Target, spermidine N1-acetyltransferase from Bacillota: MITLRKLQLKDVPLMLEWMHDEEAKHIFQNNFAEIDDVAAKKFVENSFREDQQHFAIVDDQDDEYLGTISLKNIDLKNKNAEYAISTRKKARGTGANQKATESLLKYGFDKLQLHRIYLNVLSSNKRAISFYKKCGFIYEGKFKDHLFIDDRYQDLEWYAICKK
Starting binder, a nanobody: QVQLQESGGGLVQAGGSLRLSCAASGTTYTINEMGWYRQAPGKERELVASIVIVGATKYADSVKGRFTISRDNAKNTVYLQMNSLKPEDTAVYYCAVELLPYLRFDDEFDYWGQGTQVTVSS

The predicted pose of the binder on its target:
Amino acid sequence: MITLRKLQLKDVPLMLEWMHDEEAKHIFQNNFAEIDDVAAKKFVENSFREDQQHFAIVDDQDDEYLGTISLKNIDLKNKNAEYAISTRKKARGTGANQKATESLLKYGFDKLQLHRIYLNVLSSNKRAISFYKKCGFIYEGKFKDHLFIDDRYQDLEWYAICKK
Amino acid sequence: QVQLQESGGGLVQAGGSLRLSCAASGTTYTINEMGWYRQAPGKERELVASIVIVGATKYADSVKGRFTISRDNAKNTVYLQMNSLKPEDTAVYYCAVELLPYLRFDDEFDYWGQGTQVTVSS
């Protein structure tokens, strides 16, 4: 069964796996290719800061790390936060990302009492956009030429779910 | 093994104030949610207030505006400031905590204190 837990130091080698994957260079602003094990360990140690909570997506049978799912920029006054998800290639097509997203949305809306959970994504990342729409995220707009990635300026699309 | 040390209960006149404290020790795991429950004689235990590590709070309707929950994350300690106390607030108050690594979605807590008596006289 897919579940969420706090990131642990044992997850670091598998976190580095997706961070160093060639695909990540083309879809993320952060320079993940140069993140080493020291930086990743520090991220794990600081993963539960006041405005951020980063979780490991795991299979509870073997506790194997499949990816990271997060609430960032948690704003308790305005009741919103930013969602992010990054997973290992082996998690694709297994339903793990959808189950993890459902669990995180329930956590954010019920436990944190948020009203709105939003994300951004490159317009070119059609696979991620299709996934977010399947999860119920609704398109809200586009920032043109907002990020410089892969030697070109790229559009950034915004999606959200608001608690009804 | 987690230990919860509650303090601050006692006898107080109606309209008075008390401050409950609960310090958690004996764990290296992150404590995500901390809360206070109460149980009056012959009644079921009810949530009074809870607070998540990022600061999100919940309150029972019966205590909103009178009670304030807060926490000191460095000390793993949760506080309940109880103002404008009424005789119906008389109960045993229990501290409870949720430990990571796993999230709970069932509004249950992993560890509970022994309780501290609050008695409000008219």

The structures and the binding changes described here were all computed, and none was checked by experiment; residue numbers simply count along each chain.

### Val52→Arg

Position 52 lies in CDR2 of the binder. In the starting design, Val52 rested against Lys111 and Leu112 of the target, a small nonpolar contact. The mutation replaced it with a long, positively charged side chain.

What Val52→Arg did, basically, was sharply reduce predicted binding, so the starting design remained the current lead. The model did not settle on a reliable placement for this variant, so no new contacts can be described. A likely reason is charge: Arg52 would have brought a second positive group close to the target's Lys111.

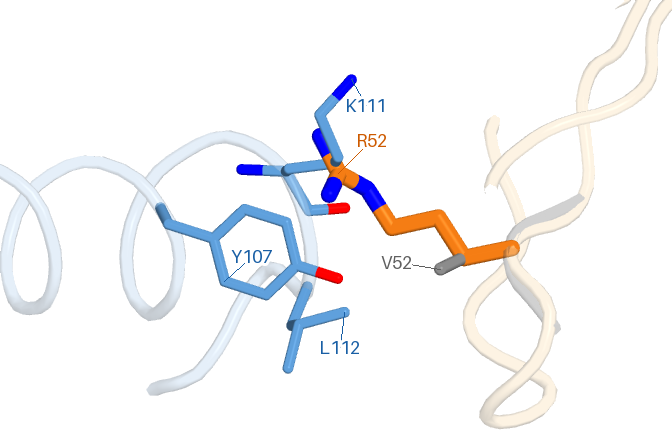
Val52→Arg laid onto the earlier design's pose, with target residues Tyr107, Lys111 and Leu112; the old side chain is gray, the new one orange and the target blue. The close-ups each come from a single predicted structure, whose polar contacts are dashed; a bond that most other predictions lack is treated as absent in the text.

### Phe105→Leu

Phe105, in CDR3, sat against the target's Ser103, Lys106 and Tyr107. The mutation exchanged an aromatic ring for a smaller, branched nonpolar side chain.

The predicted binding call for Phe105→Leu against the target was a large gain, and the variant became the current lead. Leu105 kept all three contacts, while the backbone of the neighboring Arg104 gained a hydrogen bond to the target's Lys111. The smaller side chain may simply have suited this site better, though the contacts alone do not account for so large a change.

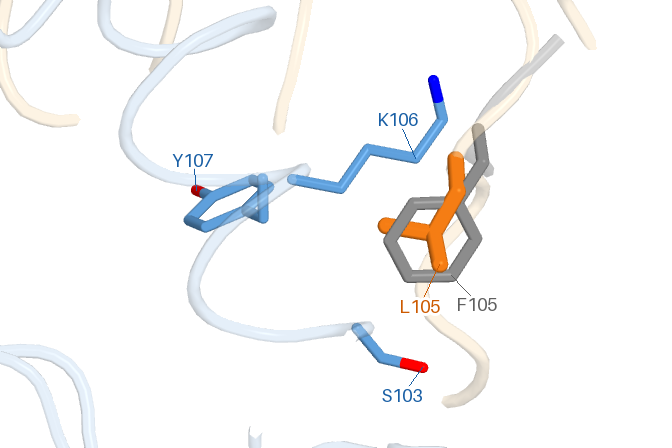
Phe105→Leu beside target residues Ser103, Lys106 and Tyr107.

### Glu98→Gln

Glu98, in CDR3, formed a salt bridge with the target's Lys111. Gln is similar in size but carries no charge.

Once Glu98→Gln was made, the predicted interaction with the target was preserved at about the level of the current lead, which was kept. Gln98 had little contact left with Lys111. Val52 and the backbone of Arg104 also lost their contacts with that lysine, but the binder's Asp107 formed a new salt bridge with it and the backbone of Asp106 a new hydrogen bond. These replacements may have offset the loss.

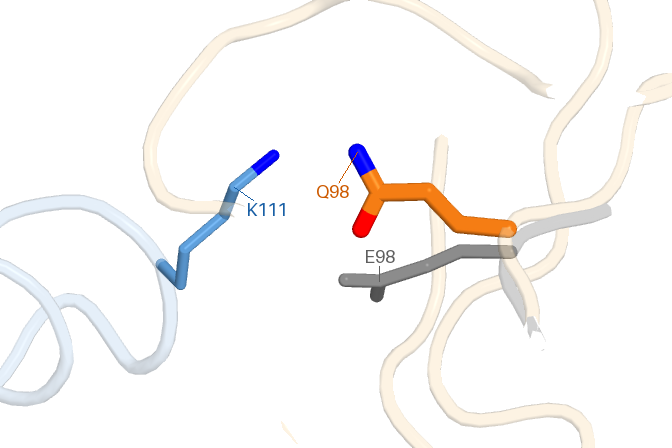
Glu98→Gln near the target's Lys111.

### Asn32→Phe

Asn32, in CDR1, hydrogen-bonded to Gln53 and Tyr107 of the target. Phe is larger, aromatic and unable to form side-chain hydrogen bonds of that kind.

What happened to predicted binding with Asn32→Phe was that it went down by a wide margin, and the current lead stood. The variant had no dependable modelled placement, so its contacts cannot explain the drop.

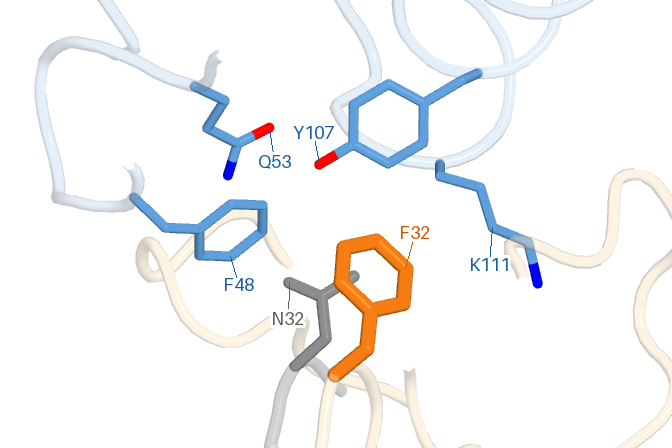
Asn32→Phe, with target residues Phe48, Gln53, Tyr107 and Lys111.

### Val54→Tyr

Val54, in CDR2, touched the target's Gln53 and Leu112. The mutation introduced a much larger aromatic side chain bearing a hydroxyl group.

When Val54→Tyr was introduced into the current lead, predicted binding to the target declined, and the variant was set aside. Tyr54 gained contacts of its own, lying against Phe48, Arg49 and Glu50 and hydrogen-bonding to the backbone of Phe48. Meanwhile, the binder's Asn32 lost its hydrogen bonds to Gln53 and Tyr107, and Val52 lost its contact with Leu112. The added bulk may have disturbed these neighbors.

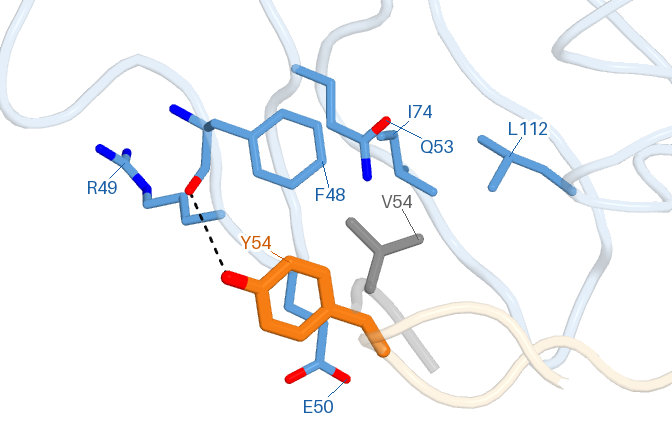
Val54→Tyr among target residues Phe48, Arg49, Glu50, Gln53, Ile74 and Leu112.

### Tyr102→Phe

Tyr102, in CDR3, lay against Thr3 and Arg5 of the target and hydrogen-bonded to Asp63. Phe keeps the ring but lacks the hydroxyl group.

With Tyr102→Phe, predicted binding weakened, and the current lead was retained. Phe102 still touched Arg5, but the contact with Thr3 and the hydrogen bond to Asp63 were gone. Elsewhere, Val54 lost its contact with Leu112. The missing hydroxyl offers a plausible reason, since Phe has no polar group to offer Asp63.

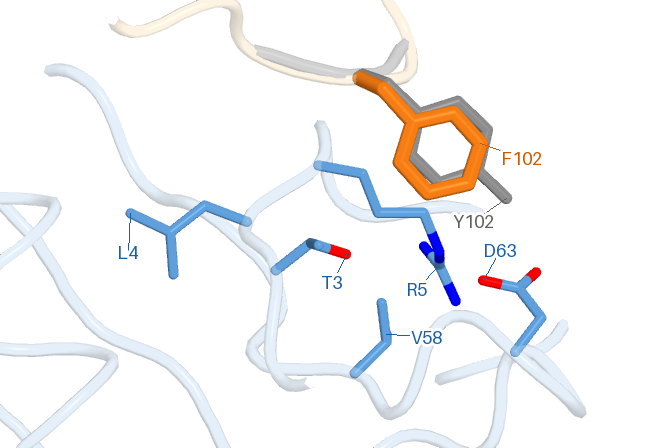
Tyr102→Phe facing target residues Thr3, Leu4, Arg5, Val58 and Asp63.

### Ala56→Asn

Ala56, in CDR2, made a small nonpolar contact with the target's Leu112. Asn is larger and polar.

What Ala56→Asn did, basically, was greatly reduce predicted binding, leaving the current lead in place. No trustworthy placement emerged for the variant. The likely problem is a bulkier, polar amide where a small nonpolar side chain had met a leucine.

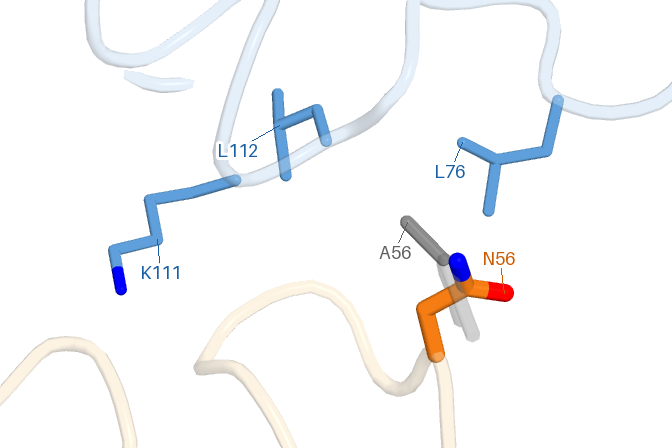
Ala56→Asn near target residues Leu76, Lys111 and Leu112.

### Asn32→Thr

This mutation returned to CDR1, where Asn32 of the current lead still hydrogen-bonded to the target's Gln53 and Tyr107. Thr is smaller but also polar.

The predicted binding call for Asn32→Thr against the target was a large loss, and the lead did not change. The model again gave no firm placement. Because Thr retains a hydrogen-bonding group, polarity alone does not explain the result, and the contacts offer no further clue.

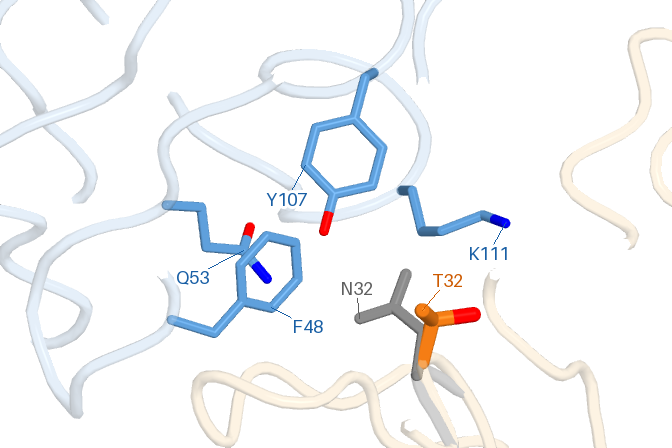
Asn32→Thr laid onto the earlier design's pose, with target residues Phe48, Gln53, Tyr107 and Lys111.

### Glu98→Asp with Leu105→Tyr

Two CDR3 positions changed together. Glu98 formed a salt bridge with the target's Lys111, and Leu105 sat against Ser103, Lys106 and Tyr107. Asp keeps the negative charge on a shorter side chain; Tyr is larger and aromatic.

Once Glu98→Asp and Leu105→Tyr were made, the predicted interaction with the target was severely undermined, and the variant was not carried forward. Asp98 held no steady contact, whereas Tyr105 touched the same three residues as Leu105. The backbone of Asp106 gained a hydrogen bond to Lys111, but Val52 and Lys58 lost contact with that lysine, and Val54 with Leu112. The shorter acid may not have reached Lys111, but the pair was not separated, so neither mutation can be blamed alone.

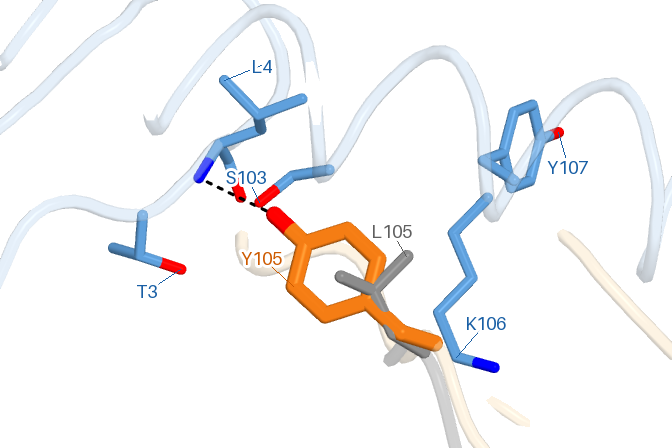
Leu105→Tyr, with target residues Thr3, Leu4, Ser103, Lys106 and Tyr107.

### Val52→Phe

Val52 of the current lead still rested against the target's Lys111 and Leu112. This time the replacement was nonpolar, larger and aromatic.

What happened to predicted binding with Val52→Phe was that it went up, and the variant became the current lead. Phe52 kept both contacts and added Tyr107. The backbone of Asp106 gained a hydrogen bond to Lys111, while the salt bridge from Glu98 to that lysine was lost. The larger nonpolar surface, now touching an aromatic target residue, probably helped.

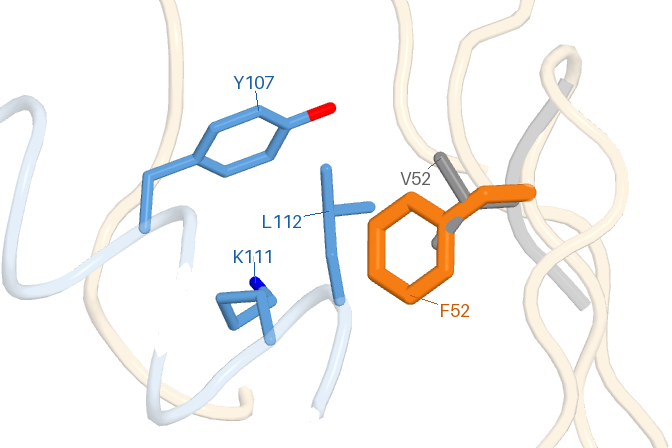
Val52→Phe against target residues Tyr107, Lys111 and Leu112.

### Asn32→Leu with Glu33→Arg

Two neighboring CDR1 residues changed together. Asn32 hydrogen-bonded to the target's Gln53 and Tyr107, and Glu33 formed a salt bridge with Lys111. The mutations made the first position nonpolar and reversed the charge of the second.

When Asn32→Leu and Glu33→Arg were introduced into the current lead, predicted binding to the target improved, and the variant became the new lead. Leu32 lay against Tyr107, while Arg33 sat close to the like-charged Lys111. Among the binder's other residues, Thr30 gained a hydrogen bond to Lys6 in place of looser contact, Ile53 met Phe48, and Val54 exchanged Gln53 for Ile74; Leu100 lost Lys6. Nonpolar contact with Tyr107 may have helped, but the mutations were not tested apart, and the nearby like charges do not explain a gain.

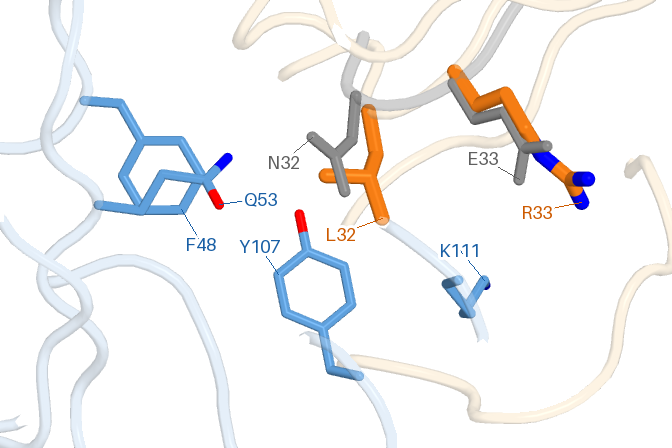
Asn32→Leu and Glu33→Arg near target residues Phe48, Gln53, Tyr107 and Lys111.

### Tyr102→Glu

In the current lead, Tyr102 touched the target's Thr3, Arg5 and Val58 and hydrogen-bonded to Asp63. Glu replaced the aromatic ring with a negatively charged side chain.

With Tyr102→Glu, predicted binding weakened dramatically, and the lead was unchanged. The variant's placement could not be modelled with confidence. Repulsion between Glu102 and the target's Asp63, both negatively charged, is a reasonable suspicion.

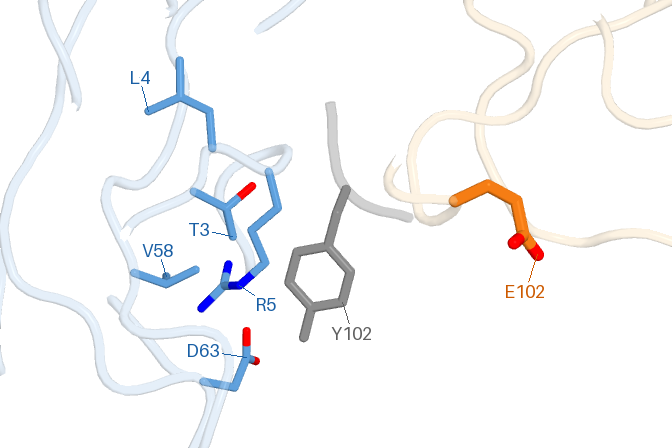
Tyr102→Glu laid onto the earlier design's pose, with target residues Thr3, Leu4, Arg5, Val58 and Asp63.

### Val54→Leu

Val54 now touched the target's Ile74 and Leu112. Leu is also nonpolar, but slightly larger.

What Val54→Leu did, basically, was reduce predicted binding by a large amount, and the current lead was kept. Leu54 itself touched more of the target, adding Glu50 and Leu76. Ala56 also gained Gln113, and Leu100 gained Lys6. However, Phe52 lost Tyr107 and Leu112, and Ile53 lost Phe48. The extra bulk may have cost the neighboring residues more than it gained.

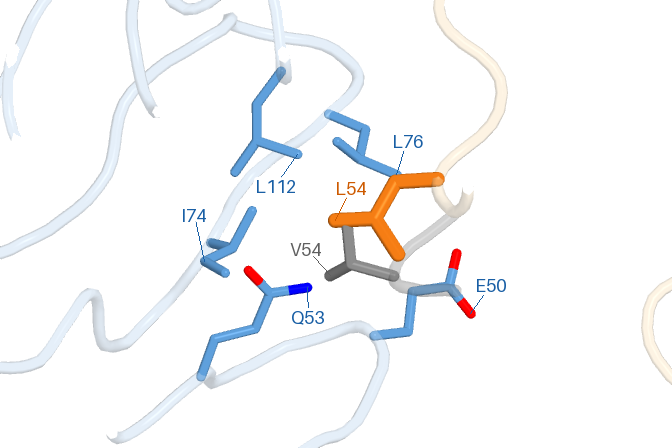
Val54→Leu among target residues Glu50, Gln53, Ile74, Leu76 and Leu112.

### Thr30→Gly

Thr30, in CDR1, hydrogen-bonded to the target's Lys6. Gly has no side chain beyond a hydrogen atom.

The predicted binding call for Thr30→Gly against the target was a loss, and the variant was not adopted. Gly30 had almost no contact with Lys6, although Val54 gained contacts with Glu50 and Gln53. Loss of the threonine's polar side chain is the likely reason.

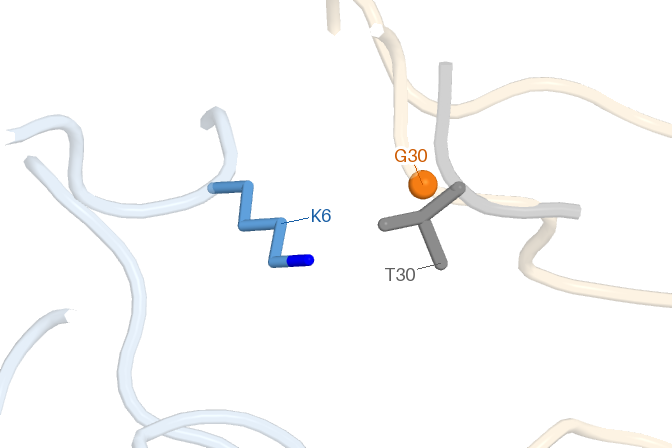
Thr30→Gly near the target's Lys6.

### Leu32→Asp with Asp106→Thr

One mutation fell in CDR1 and the other in CDR3. Leu32 lay against the target's Tyr107, and the backbone of Asp106 hydrogen-bonded to Lys111. Asp made position 32 negatively charged, while Thr removed the charge at 106.

Once Leu32→Asp and Asp106→Thr were made, the predicted interaction with the target was undermined, and the current lead was kept. Asp32 hydrogen-bonded to Tyr107, and the backbone of Thr106 preserved the bond to Lys111. Val54 gained Gln53, but Phe52 lost Tyr107 and Ile53 lost Phe48. Putting a charge in place of nonpolar contact at position 32 may have hurt, though the two mutations cannot be judged separately.

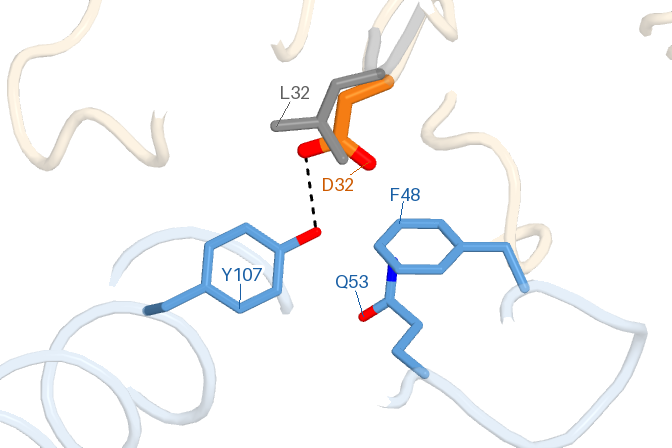
Leu32→Asp, with target residues Phe48, Gln53 and Tyr107.

### The final design and what the target wants

The best design carried Asn32→Leu, Glu33→Arg, Val52→Phe and Phe105→Leu, and was predicted to bind far better than the starting binder: QVQLQESGGGLVQAGGSLRLSCAASGTTYTILRMGWYRQAPGKERELVASIFIVGATKYADSVKGRFTISRDNAKNTVYLQMNSLKPEDTAVYYCAVELLPYLRLDDEFDYWGQGTQVTVSS

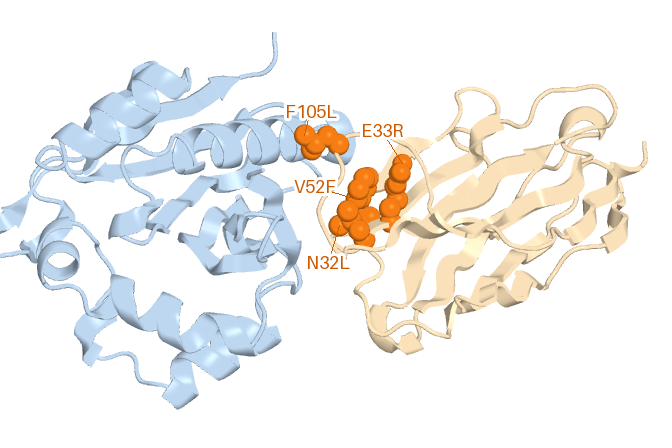
The whole final complex, target pale blue and binder pale orange, with the side chains that differ from the start shown as orange spheres.

For this target, the predictions favored a nonpolar CDR2 surface against Tyr107, Lys111 and Leu112. Position 52 did best with Phe, while Arg was strongly disfavored. Position 54 favored Val: both Leu and Tyr made more contacts of their own, yet scored worse. Position 56 favored small, nonpolar Ala over Asn.

In CDR3, position 102 called for Tyr, which combines an aromatic ring with a hydroxyl group that can bond to the target's Asp63; neither Phe nor a negative charge was a substitute. Position 105 favored Leu over Phe, but Tyr was tried there only alongside another mutation. At position 98, the salt bridge to Lys111 seemed replaceable, since Gln did about as well as Glu.

In CDR1, Thr30 was favored over Gly, consistent with a useful polar contact to Lys6. Position 32 is less clear. Phe and Thr fared badly in place of Asn, whereas Leu was part of a gain made together with Arg33. That pairing is worth keeping as a unit, but it is no evidence that positive charge near Lys111 helps in general.

The broader lesson is to fill the nonpolar patch without crowding it, keep the polar contacts to Asp63 and Lys6, and judge a mutation by what its neighbors lose as well as by what it touches.